Interviewer: The target is a PepSY domain-containing protein from Pseudomonadota: MAGDDIGHQEARRLVQEGRILPLAAILDGVGQKVPGEVLEVELEFDDGTYVYELKILGRNGRVQEVEVDAPSGTILKIEDDD

The starting nanobody, numbered sequentially like the target, is: QVQLVESGGGSVQAGGSLRLSCAASGSISDNYAVAWFRQAPGKGREGVAVIGLASIYADAVKGRFTISQDNAKNTLYLQMNSLKPEDTAMYYCAAGDLGKRLTISLRAEEYDYWGQGTQVTVSS

Predicted starting complex, target first:
Amino acid sequence: MAGDDIGHQEARRLVQEGRILPLAAILDGVGQKVPGEVLEVELEFDDGTYVYELKILGRNGRVQEVEVDAPSGTILKIEDDD
Amino acid sequence: QVQLVESGGGSVQAGGSLRLSCAASGSISDNYAVAWFRQAPGKGREGVAVIGLASIYADAVKGRFTISQDNAKNTLYLQMNSLKPEDTAMYYCAAGDLGKRLTISLRAEEYDYWGQGTQVTVSS
């Protein structure tokens, strides 16, 4: 829906305006709790807030999906993305 | 239809730098992620860097390579510093509508359009 109309330029603007944290800050915080190589990043608008969704390849070869509240950097969910 | 042409490859000594360019003909909209991939002999094609809502990098190149884009010129760049022999590979530019705006990925199967590649050779 509405999130599908937001381009990459608008996402960068949200960061500049301080409405969401830059991806670098998100990755730094997530990396301490979910180590691995970031394979994918998606920014969504969900239930009135922006959410970063990350797919991270761990050292054991398993991919985990991590959802992060974009304004705060709070990890909302971590699950295996089998 | 998008067509991608890489340039800027060559031979360089370890520790050196190269800047790769990817010229796109056709329309690369804000809905597309664009990326650099590389393939060394006998290996699979691996993601190097992608730019879209932000930039992400393979761990092997973080801090050494920088991806950038000039939308006005429809050109993608990869600045490669502190090159190592293990960076030797054919480098490919790729673009894809990942079916989802605001998505970026280092996975090759997510990309629809590919250039022919430019060779980078780093000697020790």

Where do they meet?

Designer: The binder's CDR3 pairs backbone to backbone with the target's strand at Leu39, Val41 and Leu43, beside acidic Glu40 and Glu42. CDR1 and CDR2 reach the target's helices at His8, Gln9, Arg12 and Leu23. Every structure and binding effect here is computed, not measured.

Interviewer: Does the binder mutant Leu53→Val + Ile56→His + Ile104→Val + Leu106→Ala hurt or help?

Designer: It hurts predicted binding, leaving no reliable pose. Leu53 lay against the target's His8, Ile56 grazed the strand, and Ile104 and Leu106 paired with it. Losing hydrophobic bulk may loosen the fit, but no single mutation can be blamed.

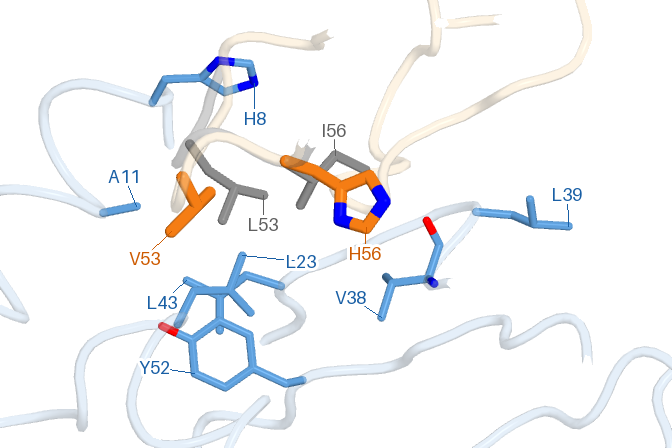
Leu53→Val and Ile56→His overlaid on the earlier pose near the target's His8, Leu23 and Val38, with old side chains gray, new ones orange and target residues blue. The close-ups each come from a single predicted structure, whose polar contacts are dashed; only those that persist from model to model count as bonds in the text.

Interviewer: What's the verdict on Ala54→Leu?

Designer: Unfavorable: weaker predicted binding. CDR2's Ala54 rests on the target's Leu23, and with leucine the placement becomes uncertain, suggesting limited room.

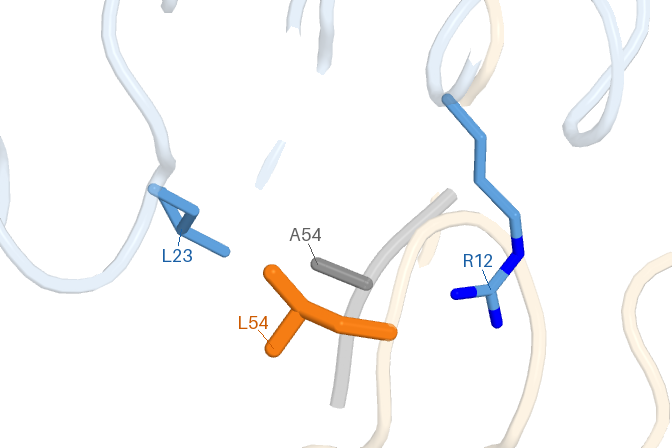
Ala54→Leu beside the target's Arg12 and Leu23.

Interviewer: Should I prioritize Thr103→Arg + Arg107→Tyr?

Designer: Yes, predicted binding rises, and this becomes the working design. Thr103 only skimmed the strand, whereas arginine forms salt bridges with the target's Glu40 and Glu42. Tyr107 gives up a bridge to Glu40 but lies against it and Leu39, removing a positive charge near the target's Lys55. The binder's Arg101 also gains a bridge to Glu42. Either mutation could be responsible.

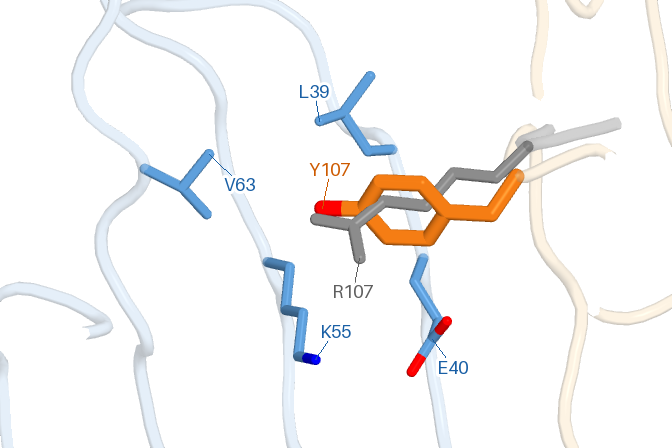
Arg107→Tyr among the target's Leu39, Glu40, Lys55 and Val63.

Interviewer: What does Ile56→Val + Ser105→His do?

Designer: It hurts badly in the prediction, with no dependable pose. Ser105 hydrogen-bonded to the target's Glu40, where histidine may be too bulky, though shortening Ile56 near the target's Val38 could also contribute.

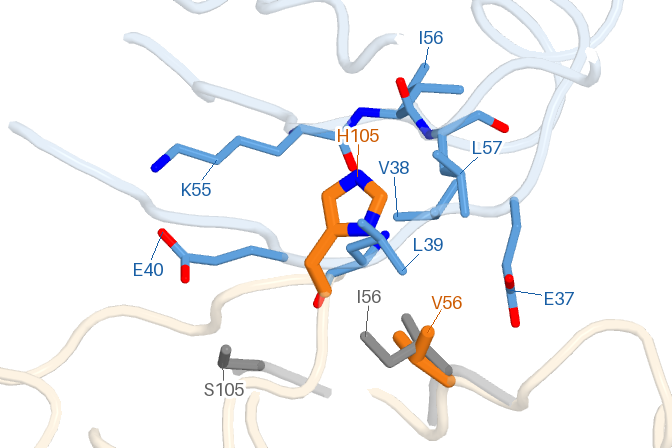
Ser105→His and Ile56→Val overlaid on the earlier pose near the target's Val38, Leu39 and Glu40.

Interviewer: How does Gly99→Ser fare?

Designer: Very favorably: predicted binding is much stronger, so it joins the working design. Gly99 had no steady contact, and serine merely brushes the target's Gly7 and His8. However, the binder's Leu98 gains a backbone hydrogen bond with His8, while Arg101 loses its Glu42 bridge. Serine, being less flexible, may steady CDR3.

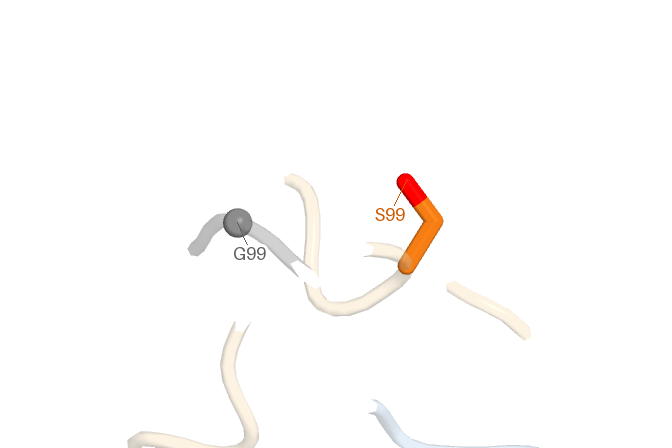
Gly99→Ser with the old binder overlaid on the new pose, and no target residue close enough to draw.

Interviewer: Is Arg101→Val + Leu106→Val worth making?

Designer: No, predicted binding falls. Val101 touches the target's Asp5 and Glu42 but cannot keep arginine's salt bridge to Asp5. Val106 retains leucine's contacts with the target's Leu39. The lost charge pair is a plausible cause, though the binder's Asp59 also loses its hydrogen bond to Glu37.

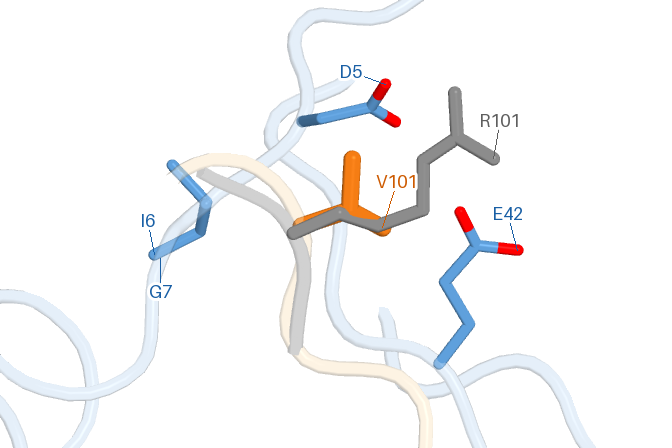
Arg101→Val near the target's Asp5 and Glu42.

Interviewer: Does Asn31→Asp + Ser99→Arg + Arg103→Asp + Leu106→Pro help or hurt?

Designer: It hurts severely in the model, which cannot place the binder confidently. Asp103 would face the target glutamates that arginine bridged, and proline lacks the backbone NH used in strand pairing, threatening the bond with Leu39. Asn31's bond to the target's Gln9 and the space around Ser99 may suffer too.

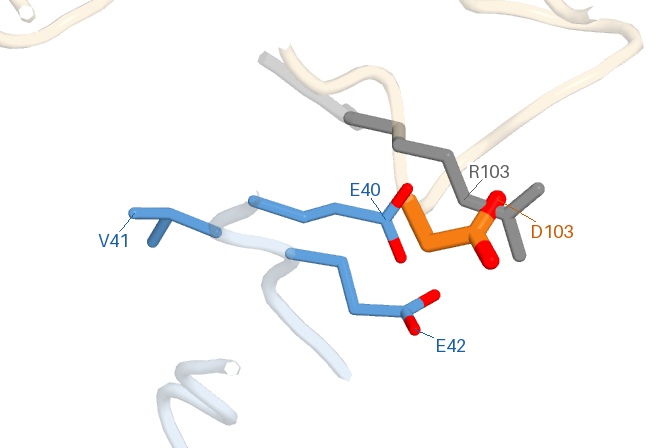
Arg103→Asp overlaid on the earlier pose beside the target's Glu40, Val41 and Glu42.

Interviewer: What's the verdict on Asn31→Gly?

Designer: Favorable: stronger predicted binding, and it enters the working design. CDR1 trades asparagine's hydrogen bond to the target's Gln9 for one from glycine's backbone to His8. The binder's Asp30 also changes how it bonds to His8. Glycine may let the loop settle against the helix.

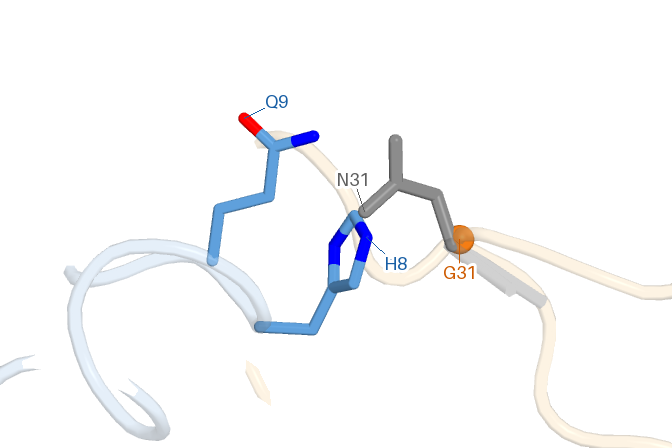
Asn31→Gly beside the target's His8 and Gln9.

Interviewer: Should Tyr107→Phe be a priority?

Designer: Not particularly; predicted binding is about unchanged, so tyrosine stays. Both rings lie on the target's Leu39 and Glu40, suggesting the hydroxyl adds little.

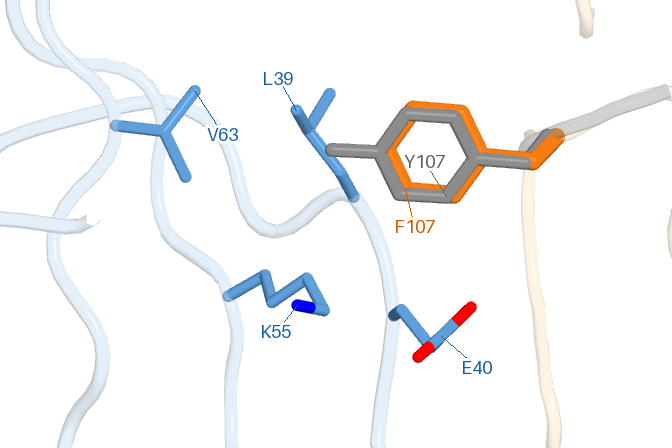
Tyr107→Phe beside the target's Leu39 and Glu40.

Interviewer: What does Ile104→Phe do to binding?

Designer: It hurts, the model predicts. Phenylalanine keeps isoleucine's hold on the target's Val41 and reaches Leu23. But the binder's Ser105 and Tyr107 lose interactions with Glu40, and Ala54 leaves the target's Ala24. The ring may push its neighbors out of position.

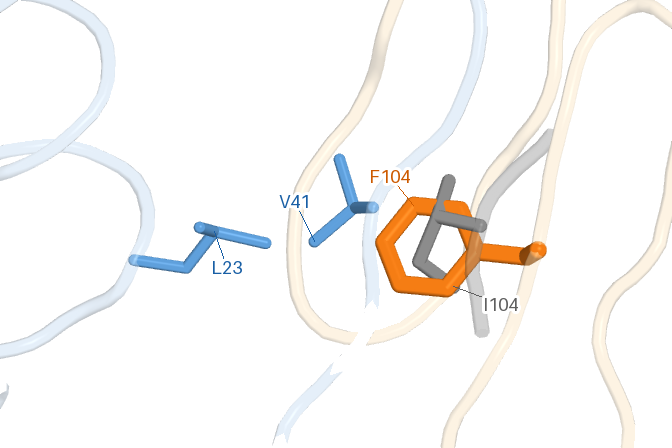
Ile104→Phe by the target's Leu23 and Val41.

Interviewer: And the verdict on Ala54→Gly + Ser99→Leu + Lys100→Arg + Ser105→Leu?

Designer: Very unfavorable: much weaker predicted binding and no trustworthy pose. Glycine removes the methyl that touched the target's Leu23 and Ala24, and leucine cannot replace Ser105's hydrogen bond to Glu40. Positions 99 and 100, which skimmed the loop around the target's Gly7, both grow. Their separate effects are unknown.

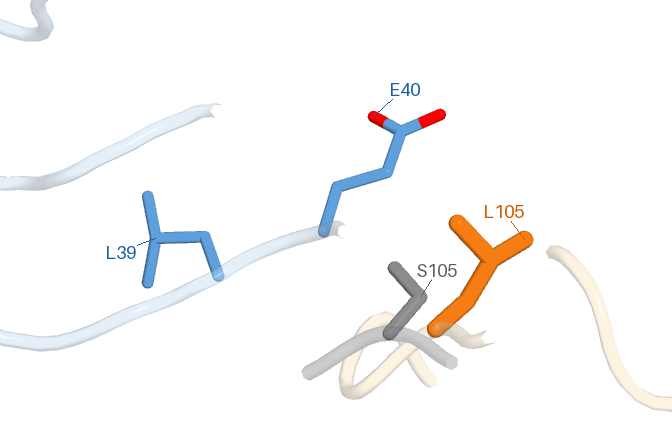
Ser105→Leu beside the target's Leu39 and Glu40.

Interviewer: Would you prioritize Leu53→Arg?

Designer: No, predicted binding drops sharply and the pose becomes uncertain. Leu53 lightly touches the target's His8, Ala11 and Arg12. A long, positive side chain probably fits poorly here and may repel Arg12.

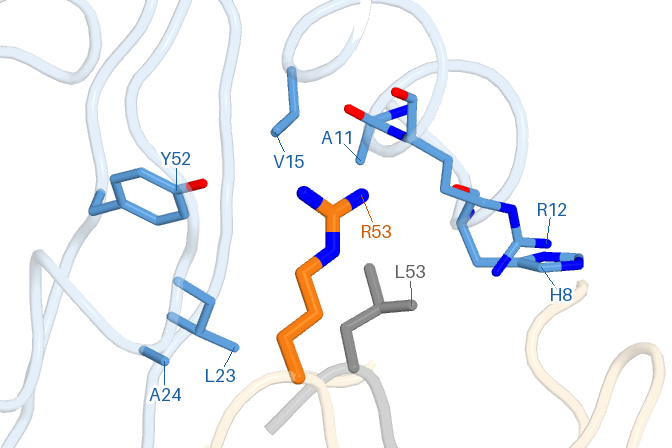
Leu53→Arg overlaid on the earlier pose near the target's His8, Ala11 and Arg12.

Interviewer: Does Leu102→Val help or hurt?

Designer: Neither, by prediction, so leucine stays. Valine keeps the backbone bonds with the target's Ile6 and Leu43, still packs against Leu43, and adds contact with Gly7 and His8. The backbone may matter most here.

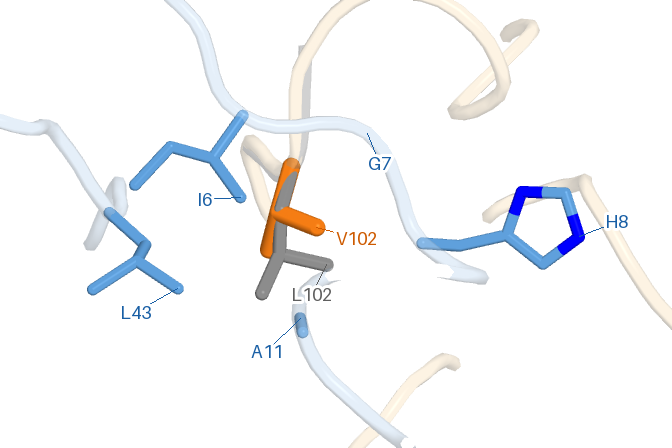
Leu102→Val among the target's Ile6, Gly7, His8 and Leu43.

Interviewer: How do you judge Ser55→Lys + Leu98→Thr + Ile104→Leu + Glu110→Arg?

Designer: Favorably: predicted binding strengthens, making this the working design. Arg110 turns a like-charge encounter with the target's Glu40 into a salt bridge. Leu104 keeps Val41 and reaches Leu23, with less bulk than phenylalanine. Thr98 retains the backbone bond to His8 but not the packing, and the binder's Lys55, like serine, only grazes Leu27. The charge reversal is an appealing explanation, but isn't isolated.

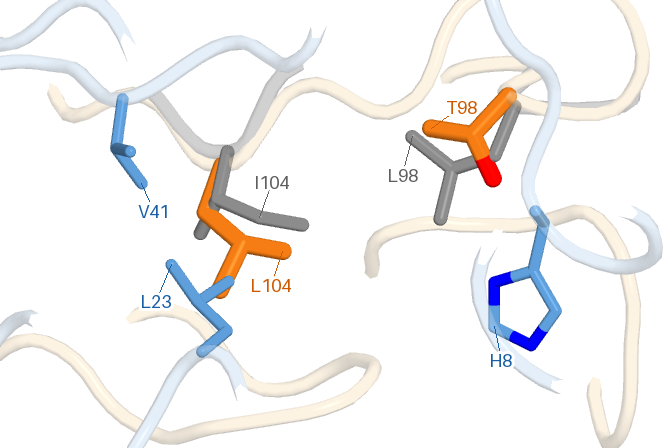
Ile104→Leu and Leu98→Thr near the target's His8, Leu23 and Val41.

Interviewer: In this background, is Tyr107→Phe worth prioritizing?

Designer: Not especially; predicted binding holds level, and tyrosine remains. Phenylalanine loses contact with the target's Lys55 but still covers Leu39 and Glu40.

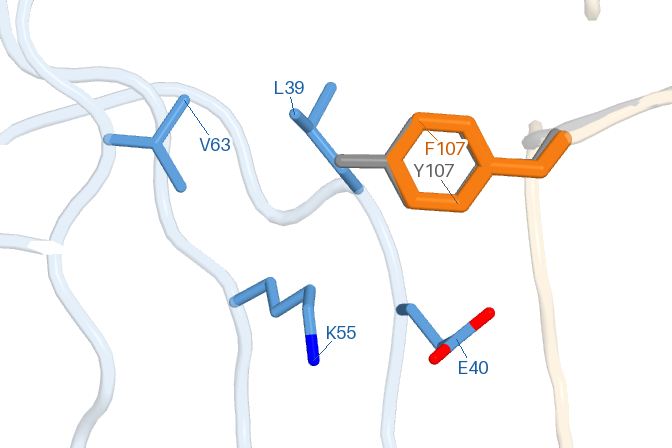
Tyr107→Phe near the target's Leu39, Glu40 and Lys55.

Interviewer: Does Gly31→Asn + Lys55→Pro hurt or help?

Designer: Neither, in the prediction, so the working design stands. Both positions touch the target's helices only lightly, before and after. CDR2 gains packing while the binder's Leu104 loses some and Asp30 loses its bond to Gln9, perhaps cancelling out. Glycine's earlier advantage may depend on context.

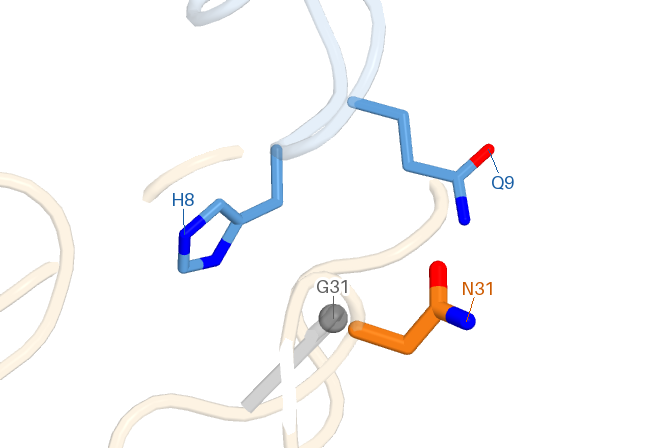
Gly31→Asn beside the target's His8 and Gln9.

Interviewer: Which design comes out best?

Designer: The one carrying Asn31→Gly + Ser55→Lys + Leu98→Thr + Gly99→Ser + Thr103→Arg + Ile104→Leu + Arg107→Tyr + Glu110→Arg, with a confidently modelled interface and far better predicted binding than the start: QVQLVESGGGSVQAGGSLRLSCAASGSISDGYAVAWFRQAPGKGREGVAVIGLAKIYADAVKGRFTISQDNAKNTLYLQMNSLKPEDTAMYYCAAGDTSKRLRLSLYAERYDYWGQGTQVTVSS

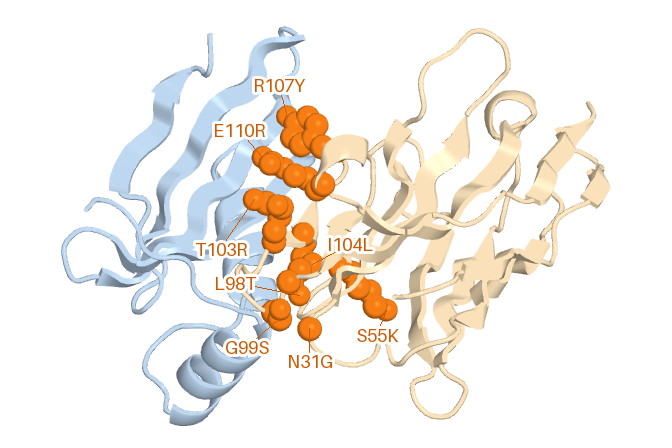
The final complex, target pale blue and binder pale orange, with side chains that differ from the start as orange spheres.

Interviewer: What does this target want from a binder?

Designer: The predictions favor a CDR3 whose backbone at 102, 104 and 106 pairs with the target's Leu43, Val41 and Leu39. They favor arginines at binder positions 101, 103 and 110, facing the target's Asp5, Glu42 and Glu40. Elsewhere in the binder, they prefer serine at 99 and 105, a medium aliphatic side chain at 102 and 104, and an aromatic ring at 107. Against the helices, they support keeping Asp30, Leu53 and a small Ala54, probably with Gly31.

They argue against arginine at 53, leucine at 54 and phenylalanine at 104. Less certainly, since these come only in combinations, they disfavor an acid at 103, bulk at 99 or 105, and proline at 106.